Side-chain substitutions in a minibinder against a Chromatiales cytoplasmic protein

The target was a cytoplasmic protein from a Chromatiales bacterium, or possibly one domain of that protein.

Target sequence: MADETLETEVTMDGKSLFKEEMFTDRQVGTIQRLTQVDGEGQPVEGGEVVFVGQTQLMTRAGPLPLSFELAASSLSEAAEKFGEGANKAMEDTVKRLEEMRREQSSSIIVPDAGGGAAGGAPGGGQFKMP

The starting design was a helical minibinder of 65 residues: SEADREHLPRMEVIKRFYQEGKAEYERDLREAPGDEELREEHREYLRSFARFLRQYRAFERRVAQ

The two are predicted to dock like this:
């Protein structure tokens, strides 16, 4: 078969379908419940059920969406664990952002005024990190 | 509770991050007071920080009990 076009066909695996439900307290975020289903949309016996928390961390670059799996077997348990999961995801993200800023500062001298002295002079431009 | 006490150091990291961003916005607005887009970004930032602080204070009260 001489097919010179690189055909990229997006196909959905009908045997790996999940029913997606969204729940929110209208304050801290959203819980997504993913329930494995068959081709008729019915729960699969012994099928997978996954809970995913969703929130965002506001940064200088704007809102940063965060997702984190919740080790839960019910919606109530997922809600109880949401706060810890969200805070861990936020902390991990904050630490990554701080590490990126340190690495950029380490490779670029960051005196406020271009620095003849051992330290930032006041009034210099500021860096903004992704 | 004891679980809440273990959460508090993590929330302090997040709180500090928000405080630093707030200070950066205030500096930038002093230098560009007529920048309306920056003012809107600042307001959104403060709303997000306020939501976090309500959660933080609730944890702090539970730890104090």
């Amino acid at each position: 078969m001489a097919d010179e076009t690189l055909e990229t066909e997006v196909t959905m695996d009908g045997k790996s379908l999940f029913k997606e439900e969204m729940f929110t307290d209208r304050q801290v975020g959203t819980i997504q419940r993913l329930t494995q289903v068959d081709g008729e949309g019915q729960p699969v016996e012994g099928g997978e059920v996954v809970f995913v928390g969703q929130t965002q961390l506001m940064t200088r670059a704007g809102p940063l969406p965060l997702s984190f799996e919740l080790a839960a077997s019910s919606l109530s348990e997922a809600a109880e664990k949401f706060g810890e999961g969200a805070n861990k995801a936020m902390e991990d993200t904050v630490k990554r952002l701080e590490e990126m800023r340190r690495e950029q500062s380490s490779s670029i001298i960051v005196p406020d005024a271009g620095g003849g002295a051992a330290g930032g002079a006041p009034g210099g431009g500021q860096f903004k990190m992704p | 509770s004891e679980a809440d006490r273990e959460h508090l150091p993590r929330m302090e990291v997040i709180k500090r991050f928000y405080q630093e961003g707030k200070a950066e916005y205030e500096r930038d607005l002093r230098e560009a007071p007529g920048d309306e887009e920056l003012r809107e970004e600042h307001r959104e930032y403060l709303r997000s920080f306020a939501r976090f602080l309500r959660q933080y204070r609730a944890f702090e009260r539970r730890v104090a009990q």

The site combined a helical face of the target with a neighbouring strand and loop. The helical face presented hydrophobic Met90, Val94 and Leu97 among polar Glu84, Asn87, Lys88, Glu91, Glu98 and Arg101. The strand supplied Leu57 and Met58, and the loop Thr59 and Arg60. The binder's first helix ran across this surface, while its second helix lay against Met58 and Thr59 of the target.

All structures and changes in binding described here were predicted, and none was measured. Each trial was made on, and compared with, the best design up to that point, termed the parent. Substituted residues always belong to the binder, and the residues they touch to the target.

1. The first trial put glutamine in place of Tyr25, tyrosine in place of Arg27 and methionine in place of Glu44. Tyr25 had rested on Arg60 and Glu44 on Met58, while Arg27 had no stable partner. Predicted affinity was lower, and the parent was kept. Gln25 and Met44 only grazed those partners, and binder Asp28 lost its salt bridge to Arg60. Looser packing around the strand and loop may have outweighed small gains elsewhere.

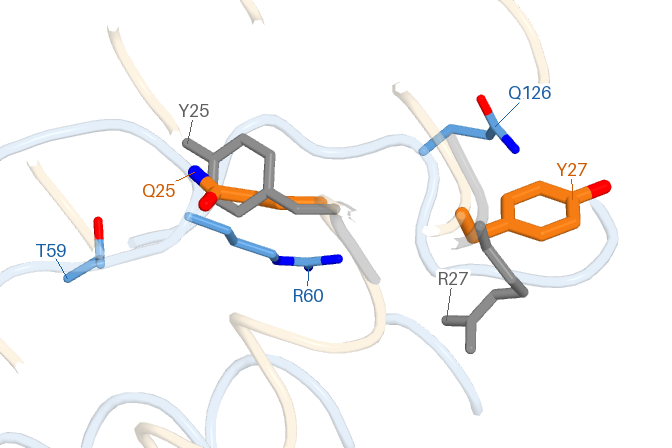
Glutamine in place of Tyr25 and tyrosine in place of Arg27, shown with target Thr59, Arg60 and Gln126 (old side chains gray, new ones orange, target residues blue). Dashes in these pictures mark polar contacts in a single prediction; only those that persist from model to model count as bonds in the text.

2. Glutamine was introduced in place of both Arg16 and Glu24, with serine in place of Arg51. Glu24 had formed salt bridges with Arg60 and Arg101, Arg51 had brushed Gln27, and Arg16 had made no lasting contact. The calculation disfavored the set. Gln24 lay against Arg60 without pairing charges, a loss that a new bridge from binder Glu20 to target Arg101 perhaps could not repay.

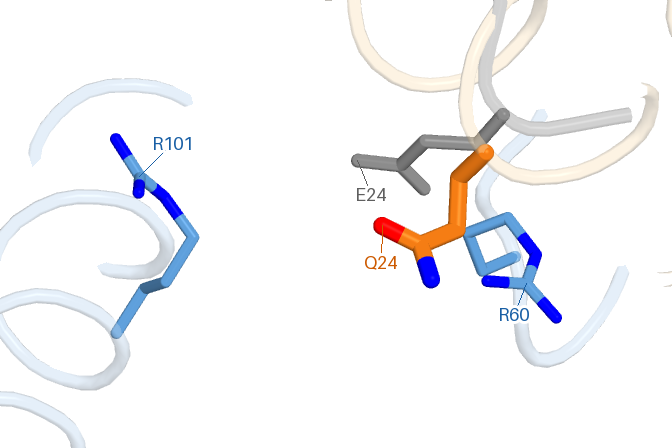
Glutamine in place of Glu24, with target Arg60 and Arg101.

3. Alanine was tested in place of Leu38, a second-helix residue in marginal contact with Arg60. Computed binding went down. Ala38 did not reach the target, while binder Arg51 settled against target Gln27. Such small changes in contact did not readily explain the result.

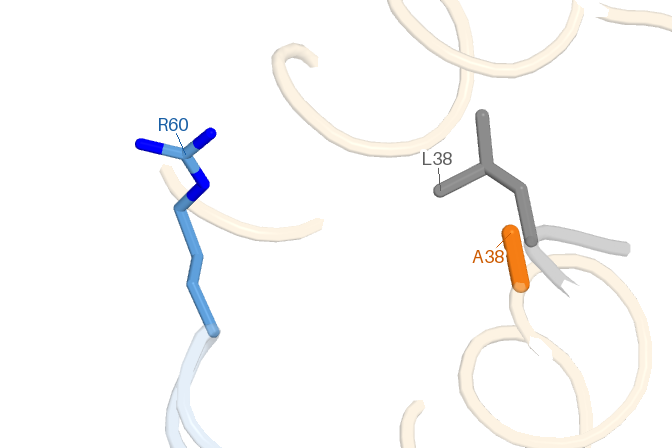
Alanine in place of Leu38, with target Arg60.

4. The second helix received isoleucine in place of Leu38, glutamine in place of Ser48 and tryptophan in place of Phe59. Ser48 had lain against Met58, whereas Leu38 and Phe59 had only skimmed Arg60 and Asn87, respectively. The combination was predicted to be harmless but no better, so the parent stayed. Gln48 kept the Met58 contact and the other new residues stood clear of the target, suggesting that little of consequence had changed.

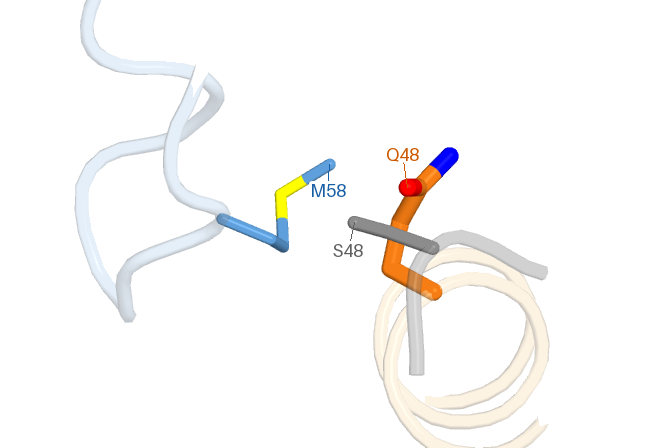
Glutamine in place of Ser48, with target Met58.

5. This trial combined arginine in place of His7, glutamate in place of Asp28 and glutamine in place of Arg47. His7 had touched Glu84, Asp28 had paired with Arg60, and Arg47 had no regular partner. Predicted affinity was higher, and the variant became the parent. Arg7 lay along Gly83 and Glu84 and hydrogen-bonded to Asn87, Glu28 kept the salt bridge, and binder Tyr18 gained contact with target Met58. The reach of arginine was a plausible source of the gain, although no substitution was tested alone.

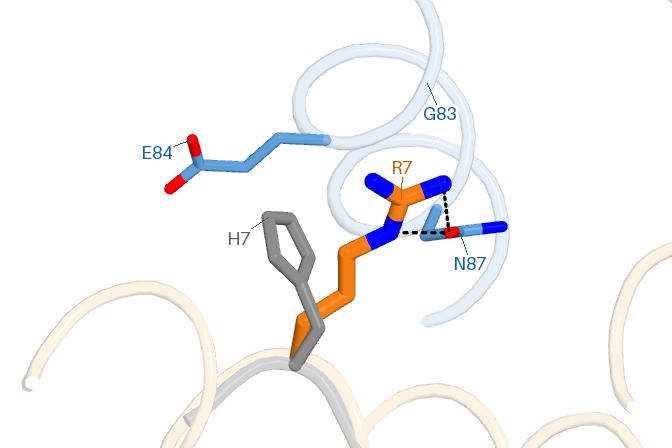
Arginine in place of His7, with target Gly83, Glu84 and Asn87.

6. Arginine was put in place of Glu28, a salt-bridge partner of Arg60. The substitution was strongly disfavored by the calculation, and the binder could no longer be placed reliably on the target. Repulsion between the new positive charge and target Arg60 was the likely cause.

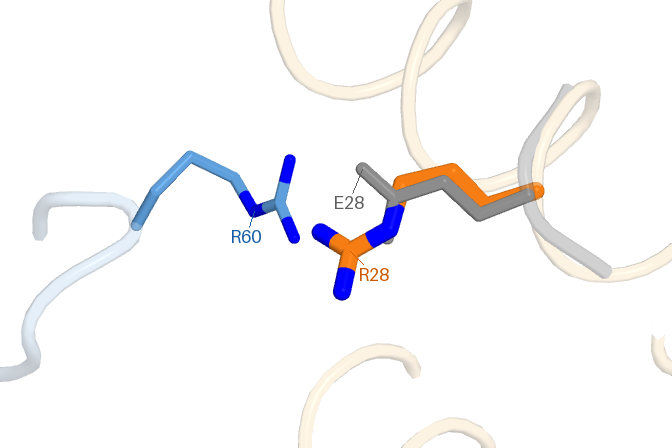
Arginine in place of Glu28, overlaid on the parent's pose, with target Arg60.

7. The variant carried methionine in place of Arg10, alanine in place of Phe17 and phenylalanine in place of Tyr45. Arg10 had lain across Asn87, Lys88 and Glu91, forming a salt bridge with the last. Phe17 had nestled among Leu57, Thr59, Val94 and Leu97, and Tyr45 against Met58 and Thr59. Computed binding fell sharply, and no dependable complex emerged. Losing the charge pair or emptying the hydrophobic patch could each have been responsible.

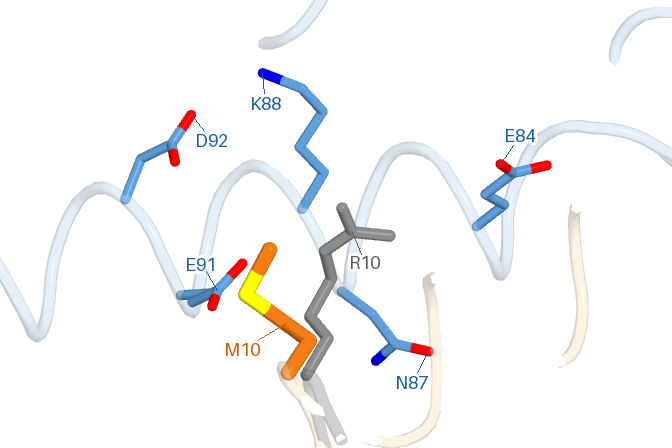
Methionine in place of Arg10, overlaid on the parent's pose, with target Glu84, Asn87, Lys88, Glu91 and Asp92.

8. Methionine in place of Arg10 was next joined by glutamate in place of Ala3 and phenylalanine in place of Tyr18. Arg10 had paired with Glu91, Tyr18 had covered Leu57 and Met58, and Ala3 had been outside the interface. Predicted affinity was much lower, and the binding geometry was uncertain. The substitution shared with the previous trial cast suspicion on position 10, though removing the Tyr18 hydroxyl may also have mattered.

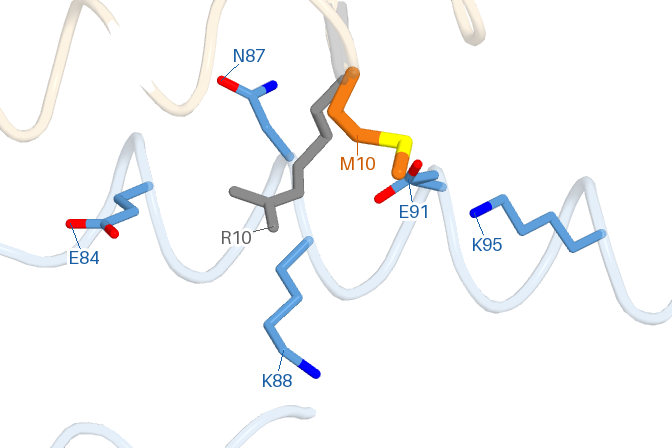
Methionine in place of Arg10, overlaid on the parent's pose, with target Glu84, Asn87, Lys88, Glu91 and Lys95.

9. Isoleucine in place of Glu24 was tested with glycine in place of Glu28 and histidine in place of Gln55. Both glutamates had paired with Arg60, Glu24 also with Arg101, and Gln55 had grazed Val28. The set was predicted to be very harmful and gave no trustworthy bound structure. The target arginines had presumably lost their counter-charges, and glycine may also have destabilized the first helix.

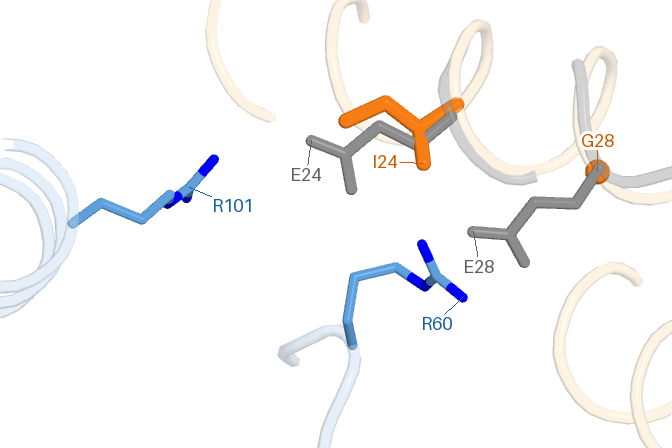
Isoleucine in place of Glu24 and glycine in place of Glu28, overlaid on the parent's pose, with target Arg60 and Arg101.

10. The only substitution was glutamine in place of Arg10, which had contacted Asn87 and Lys88 and paired with Glu91. Computed binding dropped steeply. Gln10 still touched Glu91 and hydrogen-bonded to it, but the salt bridge and wider packing were gone, and binder Arg7 left target Gly83. A neutral hydrogen bond apparently could not replace the charge and length of arginine.

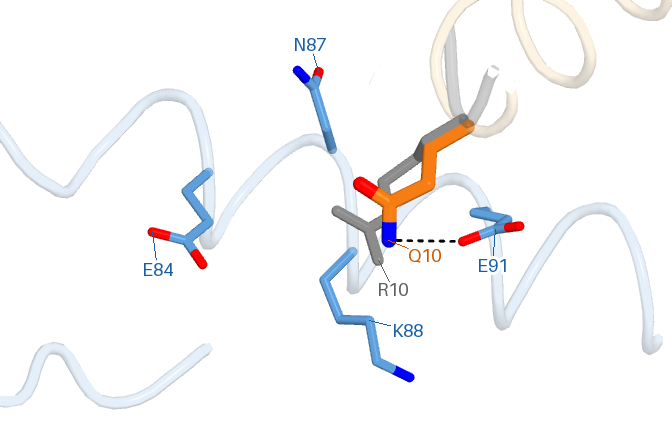
Glutamine in place of Arg10, with target Glu84, Asn87, Lys88 and Glu91.

11. Tyrosine was introduced in place of Ser48, which had touched Met58 from the second helix. The calculation favored the substitution, and it was carried forward. Tyr48 packed against Met58 and Pro63 and hydrogen-bonded to Gln56, while binder Tyr18 gained a hydrogen bond to the Met58 backbone. A ring tipped with a hydroxyl seemed to suit this strand surface, covering ground that neither serine nor glutamine had reached.

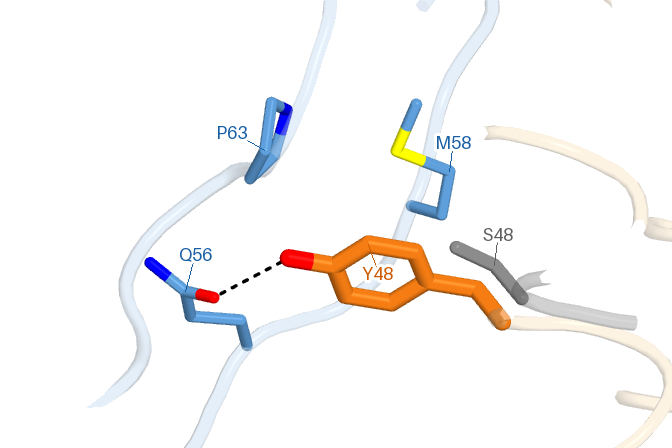
Tyrosine in place of Ser48, with target Gln56, Met58 and Pro63.

12. This trial put alanine in place of Pro9, glutamate in place of Ala58 and valine in place of Phe59, none of which had consistently touched the target in the parent. The set was predicted to be helpful, and the variant became the parent. The new residues also stayed off the target, and renewed packing of binder Ile14 on target Glu91 hardly explained the gain. Removing a proline may have steadied the first helix, but that effect was not isolated.

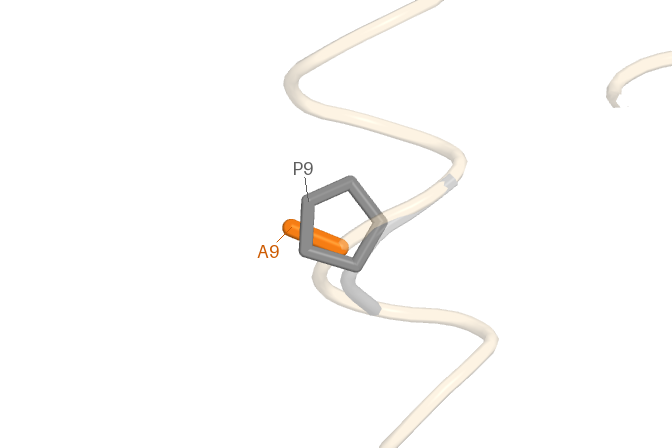
Alanine in place of Pro9, with no target residue near enough to be drawn.

13. Leucine was used in place of both Met11 and Glu28, with histidine in place of Tyr25. Met11 had touched Asn87, while Tyr25 and Glu28 had held Arg60 by a hydrogen bond and a salt bridge, respectively. Predicted affinity was lower. Leu11 kept its contact and His25 bonded to the Arg60 backbone, but Leu28 found no partner. Binder Arg7 also traded its earlier contacts for a salt bridge with target Glu84, so the cost could have arisen at either end of the helix.

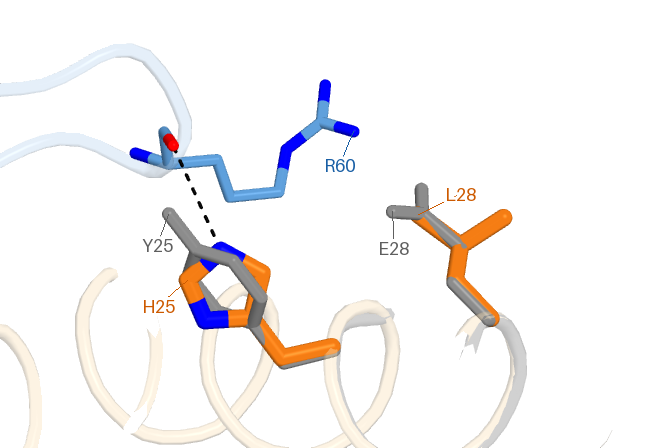
Histidine in place of Tyr25 and leucine in place of Glu28, with target Arg60 and the parent overlaid on the new pose.

14. Arginine was tried in place of Glu20, which had sat near the similarly charged Glu98. Computed binding was essentially unchanged, and the parent was retained. Arg20 lay close to Arg101, so one unfavorable neighbour had probably been exchanged for another.

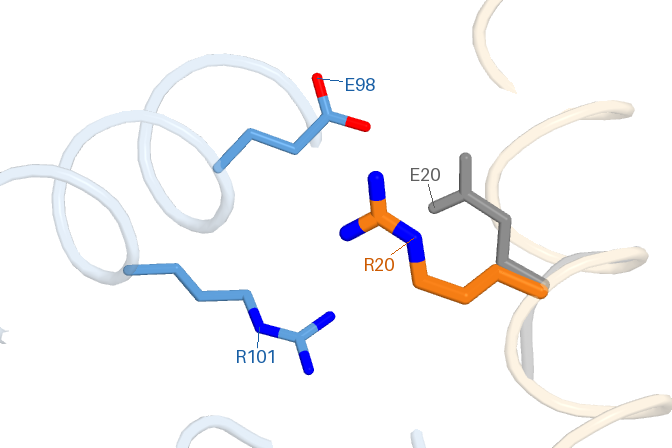
Arginine in place of Glu20, with target Glu98 and Arg101.

15. Tryptophan was put in place of Glu28, which had paired with Arg60. The substitution was about neutral in the calculation and was not adopted. Trp28 packed against Arg60 and Lys128, while binder Tyr18 and Tyr48 lost some strand contacts. New packing may have offset the losses, implying that this salt bridge was replaceable.

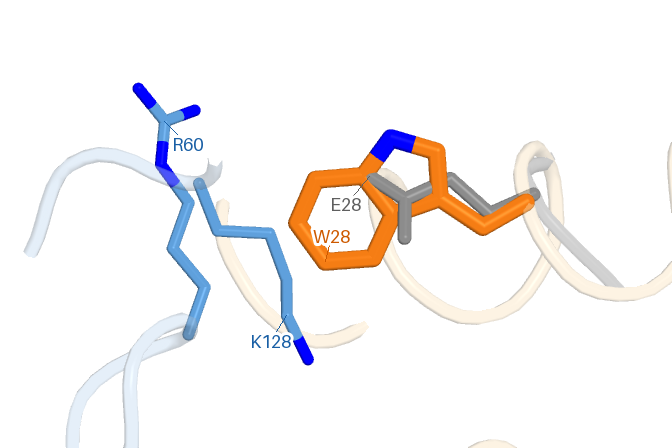
Tryptophan in place of Glu28, with target Arg60 and Lys128 and the parent overlaid on the new pose.

16. The variant had glutamate in place of Ile14, tyrosine in place of Phe17 and methionine in place of Leu38. Ile14 had sat against Asn87, Met90 and Glu91, Phe17 had filled the patch around Leu57, Val94 and Leu97, and Leu38 had brushed Arg60. Predicted affinity was far lower, with no credible docking arrangement. A carboxylate beside target Met90 and Glu91, or a hydroxyl in the nonpolar patch, would plausibly have been costly to bury.

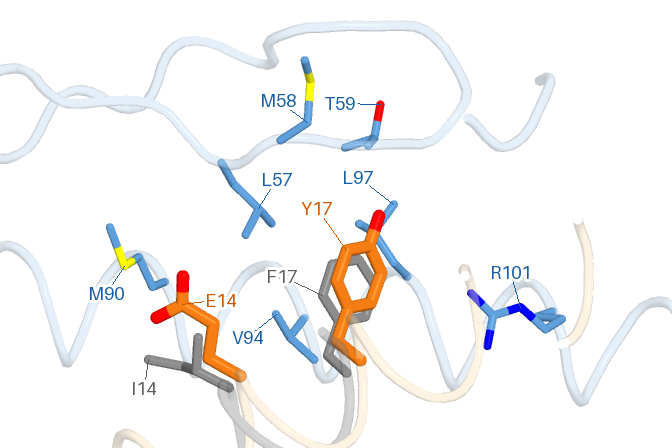
Tyrosine in place of Phe17 and glutamate in place of Ile14, with target residues including Leu57, Met90, Val94 and Leu97.

17. Arginine was restored in place of Gln47, which had no persistent contact. Predicted affinity stayed about level, and the parent was kept. Arg47 likewise stood off the target, although binder Tyr18 lost its backbone hydrogen bond and Tyr48 its contact with target Pro63. Position 47 had therefore probably contributed little in trial 5.

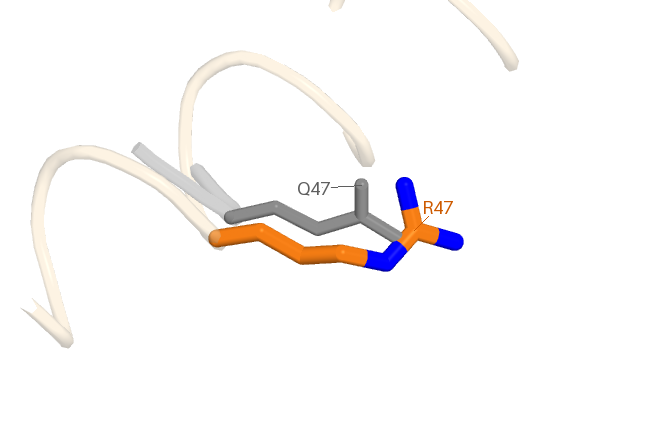
Arginine in place of Gln47, with no target residue near enough to be drawn.

18. Lysine was introduced in place of both Arg7 and Glu28, with methionine in place of Gly21. Arg7 had engaged Gly83, Glu84 and Asn87, Glu28 had paired with Arg60, and Gly21 had just reached that arginine. The calculation heavily disfavored the set. Lys7 only grazed Asn87, Lys28 had no partner, and Met21 pressed against Met58, Thr59 and Arg60. Binder Phe17 and Tyr25 lost their packing on target Leu57 and Arg60, respectively, suggesting that crowding had compounded charge repulsion.

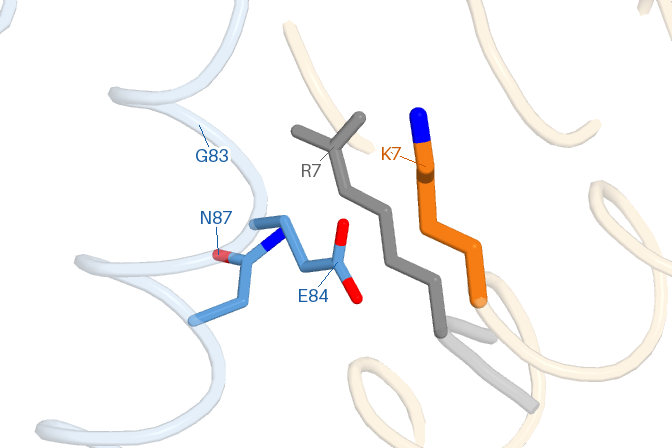
Lysine in place of Arg7, with target Gly83, Glu84 and Asn87.

19. Arginine was tested in place of Tyr18, which had covered Leu57 and Met58 and hydrogen-bonded to the Met58 backbone. Computed binding went down greatly, and no well-defined complex was obtained. A flexible, charged side chain was presumably a poor replacement for an aromatic ring on this hydrophobic stretch of strand.

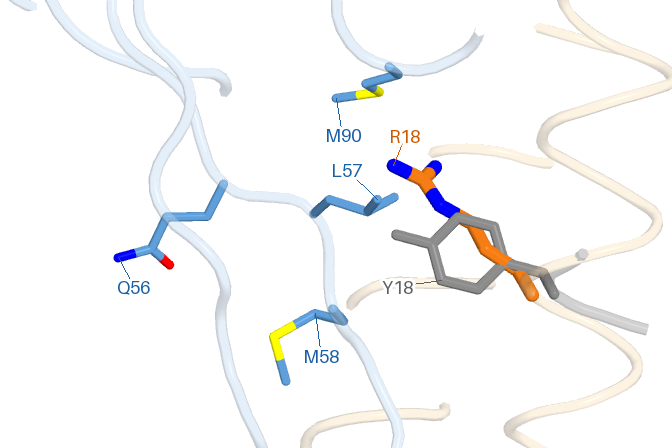
Arginine in place of Tyr18, overlaid on the parent's pose, with target Gln56, Leu57, Met58 and Met90.

The best design was that of trial 12, which also carried the substitutions of trials 5 and 11. It differed from the start by Arg7, Ala9, Glu28, Gln47, Tyr48, Glu58 and Val59. Its predicted affinity was far higher than that of the starting design, and its interface was modelled with confidence.

Final sequence: SEADRERLARMEVIKRFYQEGKAEYERELREAPGDEELREEHREYLQYFARFLRQYREVERRVAQ

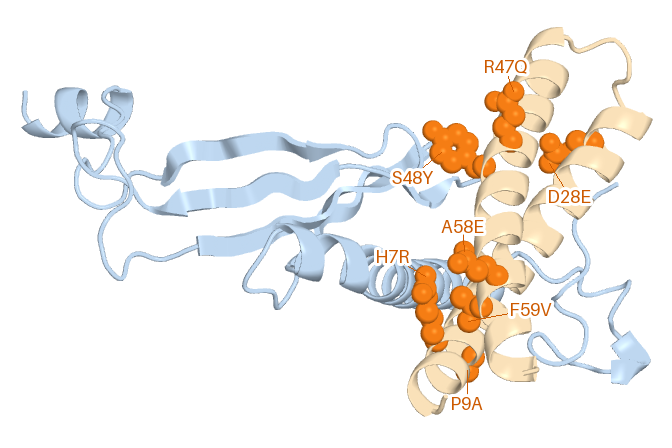
The final complex, with the target pale blue, the binder pale orange and the side chains that differ from the start as orange spheres.

Overall, the predictions favored a binder with a hydrophobic centre and complementary charges on either side. At the centre, nonpolar Ile14 and Phe17 and aromatic Tyr18 covered target Leu57, Met58, Met90, Val94 and Leu97, while Tyr48 extended the interface to target Gln56 and Pro63. On one side, the calculation favored arginine at position 10, opposite target Glu91, and less certainly at position 7. On the other, it favored Glu24, Tyr25 and Glu28 around target Arg60, with Glu24 also reaching Arg101 and tryptophan tolerated at position 28. The clearest things to avoid, each predicted to be harmful alone, were a positive charge at position 28, glutamine at 10, arginine at 18 and, less severely, alanine at 38. Combined substitutions argued more tentatively against polar groups at positions 14 and 17, a small residue at 17, bulk at 21 and proline within the first helix.